# Designing a minibinder against a Planctomycetota glyoxalase-like domain protein

The target is a glyoxalase-like domain protein from Planctomycetota.

Target sequence: MAWQFVGERDITTPRLNLLVIRSEFPVQTVGFYELLGLNFQEEKHGKGPVHWAAEVDSLVIEVYPAQSFEEVDGTTRIGFEVDDVKSVLALLKDQCDVVSNRKQTQWGLRAVVKDPDGRSVELVHEPES

Starting binder: MSAELARAVVELLRSMPSPEEMGEALRELVRRGSPLAERLLREYEEAAATGDEEAVARAAWRAFYELRDEVRRYREEERRRRQ

Folding the sequences together gives this model.
Amino acid sequence: MAWQFVGERDITTPRLNLLVIRSEFPVQTVGFYELLGLNFQEEKHGKGPVHWAAEVDSLVIEVYPAQSFEEVDGTTRIGFEVDDVKSVLALLKDQCDVVSNRKQTQWGLRAVVKDPDGRSVELVHEPES
Amino acid sequence: MSAELARAVVELLRSMPSPEEMGEALRELVRRGSPLAERLLREYEEAAATGDEEAVARAAWRAFYELRDEVRRYREEERRRRQ
Repeated sequence: MAWQFVGERDITTPRLNLLVIRSEFPVQTVGFYELLGLNFQEEKHGKGPVHWAAEVDSLVIEVYPAQSFEEVDGTTRIGFEVDDVKSVLALLKDQCDVVSNRKQTQWGLRAVVKDPDGRSVELVHEPES
Repeated sequence: MSAELARAVVELLRSMPSPEEMGEALRELVRRGSPLAERLLREYEEAAATGDEEAVARAAWRAFYELRDEVRRYREEERRRRQ
């Protein structure tokens, strides 16, 4: 039936704490997410490549260089809740491709843009209740 | 566009630390015979002449995306020819 273990579970739900993306154009990709408000630091771990890391709440997002377009994880969608979708789209004007403009949904205002690798980035504002 | 020019575009874009270096990259691509870079360089220089840092940044972003798209079109055409 379902591919799950059926049994007693005495653990809490984990929190997502790390997301690593690979970019053919890492510097421009870092710049794109900095336009969204993230703050990246350049890092290097041992003999690994130079990469960039930003903390968003308790989540670390890392941008690593890809050696070719084929190594880019460009089908992954990343979502951000933002305070004002219109303001973010205005900041991004002429600095990204827009897939869908602001749209009211049952989950709030939503837009989709593309980062420098073509990865879909969803921007949503959920109204306060 | 040639394989050699496409490699030069990617190399220059990957190594660029900030939008302010787009002008030098575009001048190099013009020297290598890129017609697209000739237009992008004129647009970039027009923005720089205004003294508006935001205008320069927007011109640099536009140049990045146009160069990326030209390389992507070239790669897709090469892939199709090999199939």

Every structure and binding effect here comes from computation, not experiment.

## 1. P17G

What happens when a binder loop trades proline for glycine in P17G? Predicted binding is stronger, and this becomes the working design. Both residues only graze target V27, so contacts don't explain the gain; added loop flexibility might.

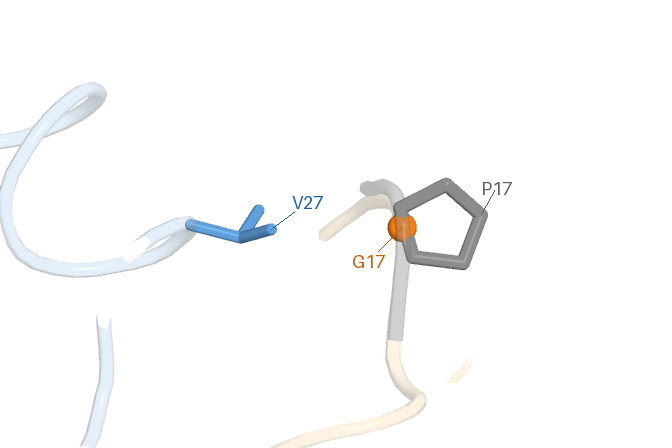
P17G beside V27, with the old side chain gray, the new one orange and target residues blue. These views use one predicted model apiece and draw its polar contacts as dashes; a bond that most other predictions lack is treated as absent in the text.

## 2. L13V and R68M

Can the binder take L13V in helix 1 with R68M in helix 4? The predicted effect is negative, so neither stays. V13 preserves leucine's contacts. M68 still lies against target F25 but loses arginine's salt bridge to target D97 and hydrogen bond to the P116 backbone. That is a plausible cause, though the swaps aren't separated.

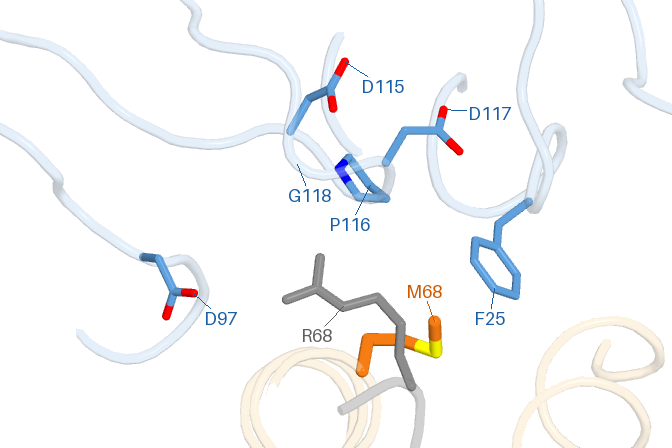
R68M with target F25, D97 and P116.

## 3. R58L, R72A and R75D

What if helix 4 gives up arginines through R58L, R72A and R75D? This variant scores far below the working design. L58 still packs against the target, but A72 loses a hydrogen bond to the backbone of target D117, and D75 loses both a salt bridge to E24 and contact with F69. Those losses probably contribute.

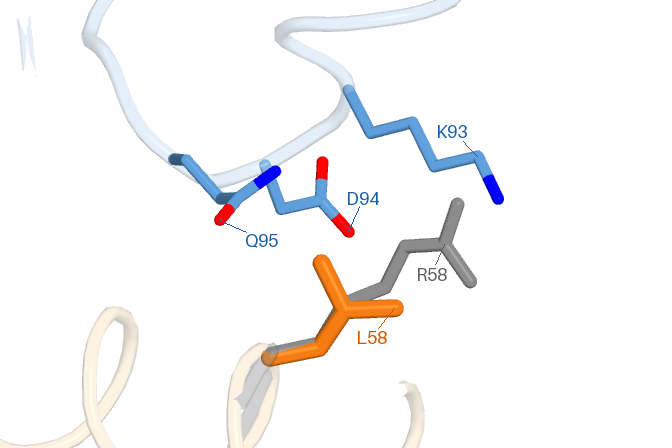
R58L with target K93, D94 and Q95.

## 4. Y74W

Does a larger ring in helix 4, Y74W, matter? It is predicted to be tolerated, without gain, and is set aside. Neither ring makes lasting contact with the target.

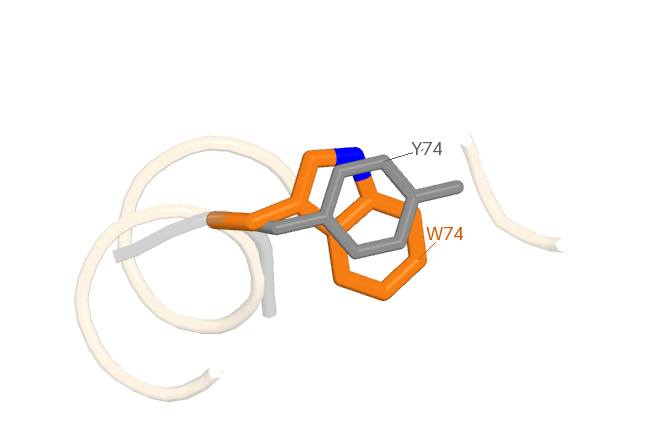
Y74W, with no target residue close enough to draw.

## 5. V30I

How about an extra carbon in helix 2, V30I? Predicted binding is essentially unchanged, and valine stays. Neither side chain engages the target.

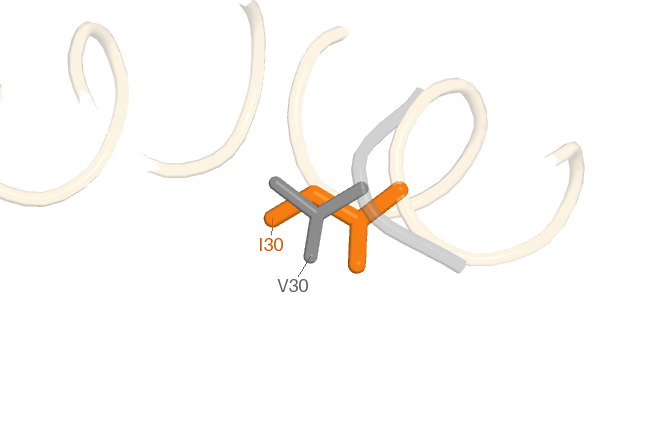
V30I, with no target residue in drawing range.

## 6. Y74R

And a positive charge, Y74R? The variant scores level with the working design and isn't adopted. Arginine finds no steady partner on the target either, suggesting that this position accepts varied chemistry.

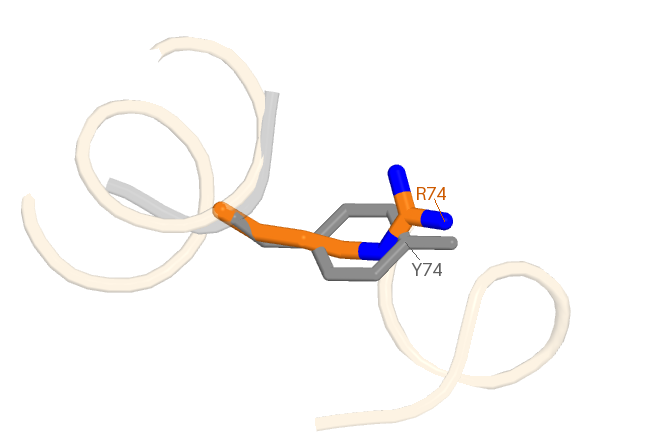
Y74R, with no target residue near enough to show.

## 7. Y65D

What does an acid do in helix 4, with Y65D? It is expected to reduce affinity sharply and is dropped. Y65 packs against target Q95, C96 and P116 and hydrogen-bonds to the Q95 backbone. Aspartate gives this up and sits near target D97, where like charges probably repel. The binder shifts, and its W61 loses touch with target G31, F32 and L35.

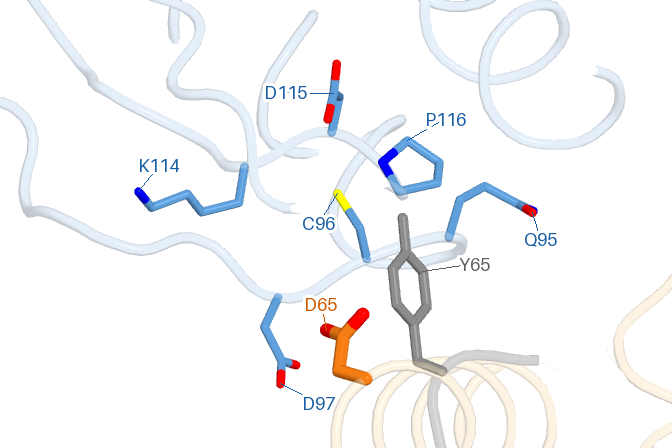
Y65D with target Q95, C96, D97 and P116.

## 8. R62Y

Is R62Y, also in helix 4, felt at the interface? The predicted effect is neutral, so R62 remains. Arginine only brushes target D94 and tyrosine holds no contact, so little seems at stake.

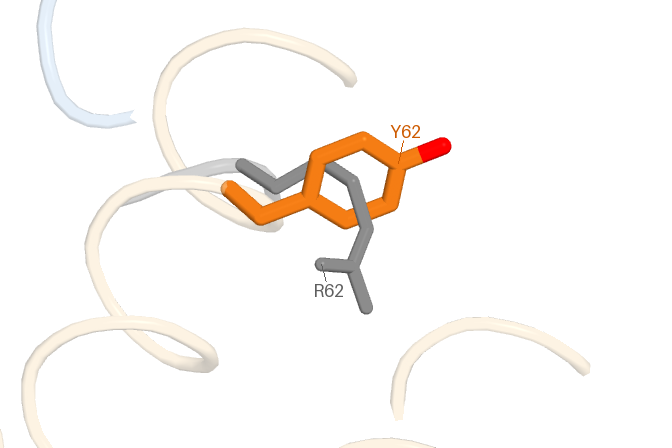
R62Y, with no target residue close enough to appear.

## 9. F64H and Y65E

Can neighbouring rings turn polar, with F64H and Y65E? The pair is predicted to be severely damaging and is discarded. No reliable binding arrangement emerges. Binder F64 had rested on target F25, Q28 and P116, a largely nonpolar surface that may suit histidine poorly, while E65 could repeat aspartate's charge problem.

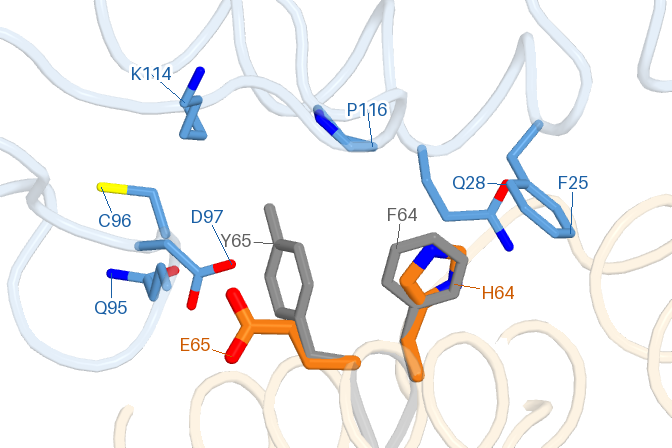
F64H and Y65E laid onto the earlier pose, with target F25, Q28, D97 and P116.

## 10. R58D, W61T and F64V

What follows from shorter side chains along helix 4, through R58D, W61T and F64V? Predicted binding is far weaker, with no dependable placement, and the working design stands. Binder W61 had spanned target Q28, G31, F32, L35, Q95 and P116. Threonine and valine probably cannot cover what the rings did, but no single swap can be blamed.

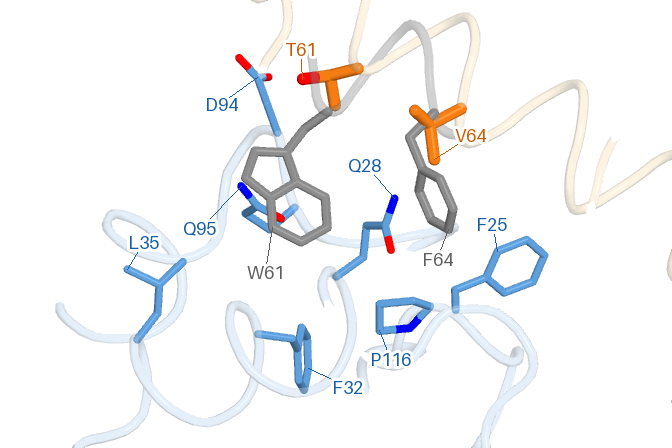
W61T and F64V with target F25, Q28, F32, L35, Q95 and P116.

## 11. L5E, V30I and A57V

How does the binder fare with L5E in helix 1, V30I in helix 2 and A57V in helix 4? Together they are expected to enhance affinity, and all enter the working design. E5 and I30 make no steady target contact. V57 now grazes target Q95, and binder V10 settles against target E24. A subtle change in fit may be responsible; V30I alone was neutral, and the others aren't isolated.

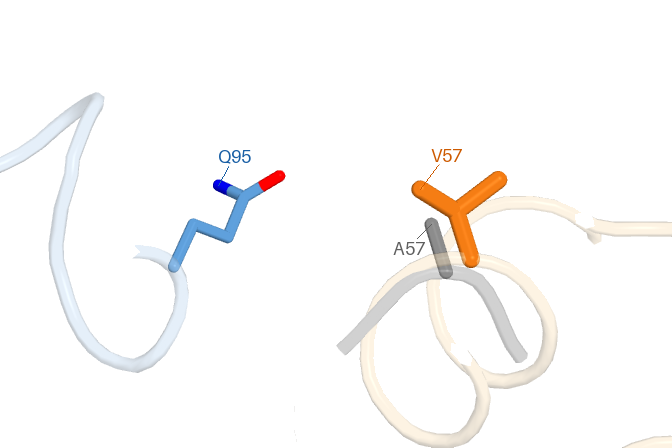
A57V beside target Q95.

## 12. W61F

Can one aromatic stand in for another, as in W61F? Predicted binding is weaker, so tryptophan stays. Phenylalanine touches target G31, L35 and Q95 but gives up Q28, F32 and P116. It also lacks the ring NH that lets tryptophan hydrogen-bond to Q95. Both size and hydrogen bonding appear to count.

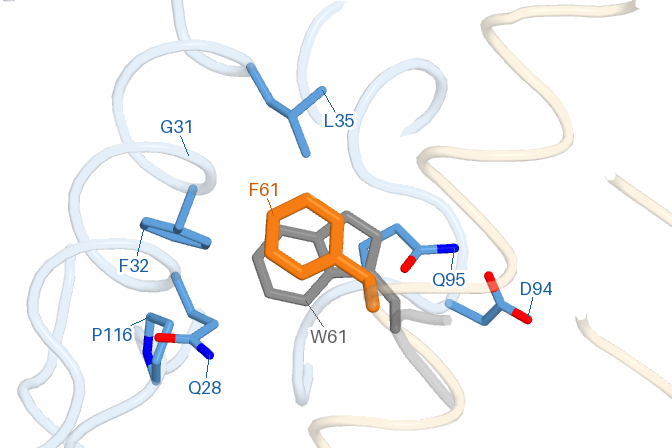
W61F with target Q28, G31, F32, L35, Q95 and P116.

## 13. R75H

What about histidine far along helix 4, R75H? The predicted effect is negative, and R75 is retained. Shorter and mostly uncharged, histidine loses the salt bridge to target E24 and the packing on F69. Binder R72 pairs with E24 instead, apparently without making up the loss.

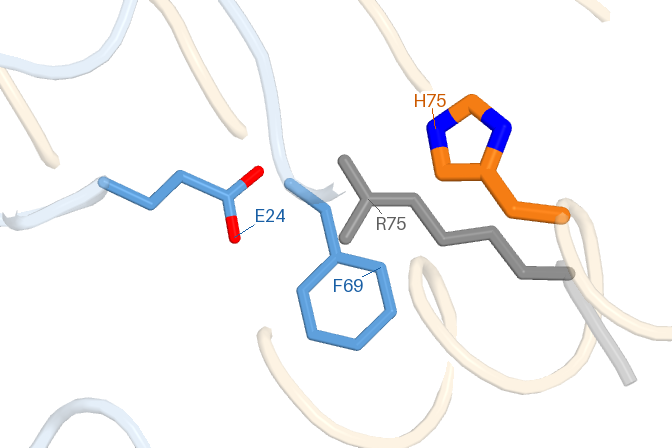
R75H with target E24 and F69.

## 14. M16Y and Y74W

What comes of pairing M16Y in the loop with Y74W? The combination is predicted to be advantageous, and both carry forward. M16 skimmed target V27 and Q28, whereas neither new ring holds a target contact. Binder V10 gains packing on target F25, hinting at an indirect effect. Y74W was neutral earlier, but M16Y is never tried alone, so credit stays with the pair.

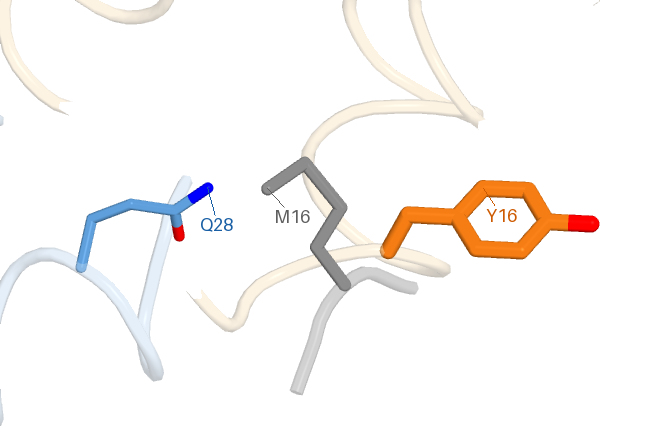
M16Y beside target Q28.

## 15. G17T, W61A and Y65R

Where do G17T, W61A and Y65R lead together? The variant scores far below the working design and is dropped. T17 loses glycine's light touch on the target, and A61 keeps only target Q95 from tryptophan's broad footprint. R65 forms a salt bridge with target D97 but loses Q95, while binder D69 comes close to D97. The new charge pair seemingly cannot offset these losses.

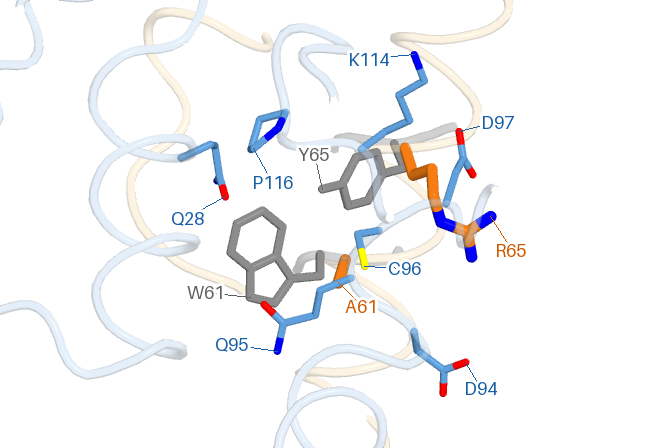
W61A and Y65R with target Q28, Q95, C96, D97 and P116.

## 16. R58L, F64M and R75Q

Will helix 4 accept R58L, F64M and R75Q? They are expected to reduce affinity greatly, and none is kept. The binder has no trustworthy modelled position. The swaps remove the arginines that bonded to target E24 and the K93 backbone, plus the ring against F25, so the causes can't be disentangled.

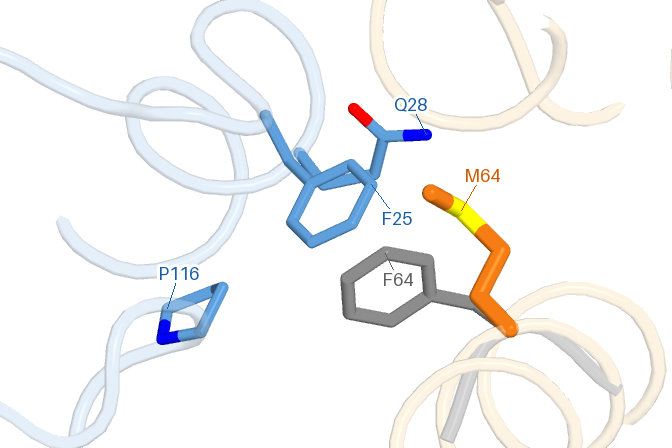
F64M laid onto the earlier pose, with target F25, Q28 and P116.

## 17. F64L

What does F64L do by itself? It is predicted to be severely damaging, again leaving the binder's placement uncertain, so F64 stays. Leucine is hydrophobic too, which suggests that target F25, Q28 and P116 need the broad, flat ring. Every variant replacing F64 fits that reading.

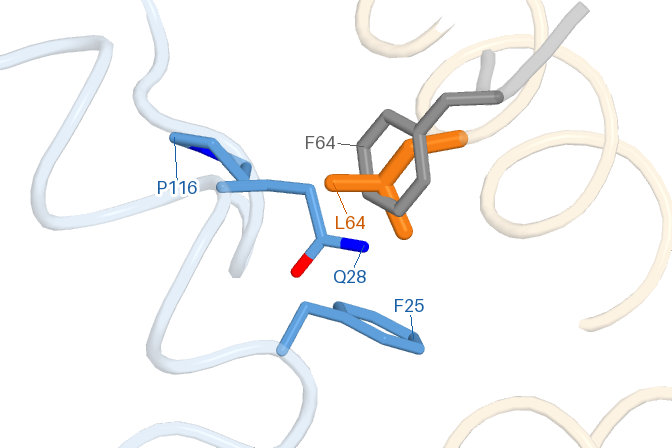
F64L with target F25, Q28 and P116.

## 18. R58H

How does histidine fare in R58H? It is predicted to be tolerated but brings no gain, so arginine remains. The hydrogen bond to the backbone of target K93 gives way to one with D94, plus packing on K93 and Q95. The exchange looks roughly even.

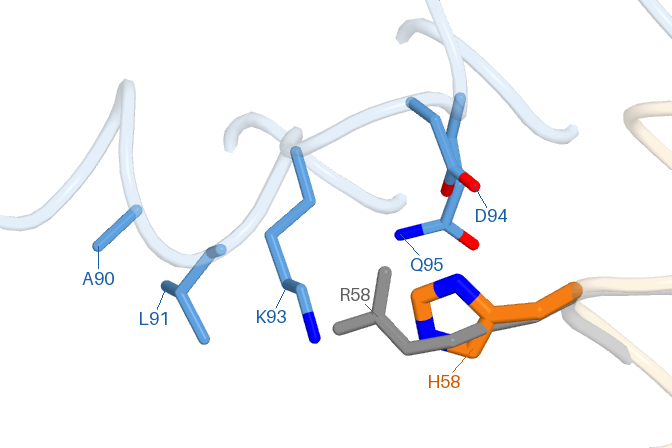
R58H with target K93, D94 and Q95.

## 19. R68V

What about a small, branched side chain, R68V? Predicted binding is weaker, and the swap isn't kept. Like methionine earlier, valine still meets target F25 but cannot bond to D97 or the P116 backbone. Binder Y65 also moves its hydrogen bond from target Q95 to K114. Arginine's charged tip appears to supply what packing alone cannot.

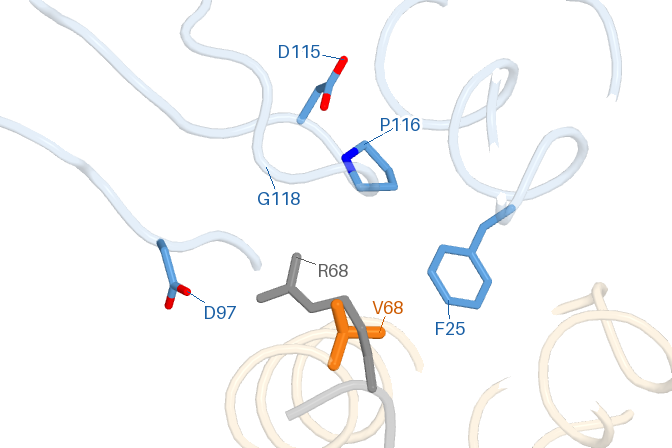
R68V with target F25, D97 and P116.

## What the target wants

The best design is variant 14, carrying L5E, M16Y, P17G, V30I, A57V and Y74W. Its predicted binding is far stronger than the start's, and its interface is modelled with confidence.

Final binder: MSAEEARAVVELLRSYGSPEEMGEALRELIRRGSPLAERLLREYEEAAATGDEEAVVRAAWRAFYELRDEVRRWREEERRRRQ

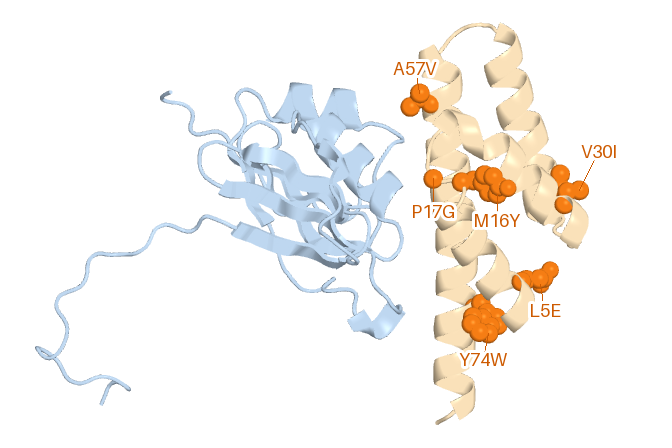
The final complex, target pale blue and binder pale orange, with side chains that differ from the start as orange spheres.

The predictions favor an aromatic core on helix 4: W61 across the target's Q28–L35 helix and Q95, F64 against F25 and P116, and Y65 along Q95 and C96. Around it, they favor long, positive side chains, with R68 reaching target D97 and R75 reaching E24. Binder R72 bonds to the D117 backbone but is never changed alone, and position 58 accepts arginine or histidine. From helix 1, V10, L13 and R14 add contacts around target E24, F25, Q28 and A66.

The predictions argue against shrinking the core rings, placing an acid at binder position 65, or removing the charge at 68 or 75. The predicted gains come from swaps at the rim or away from the interface that leave this core in place.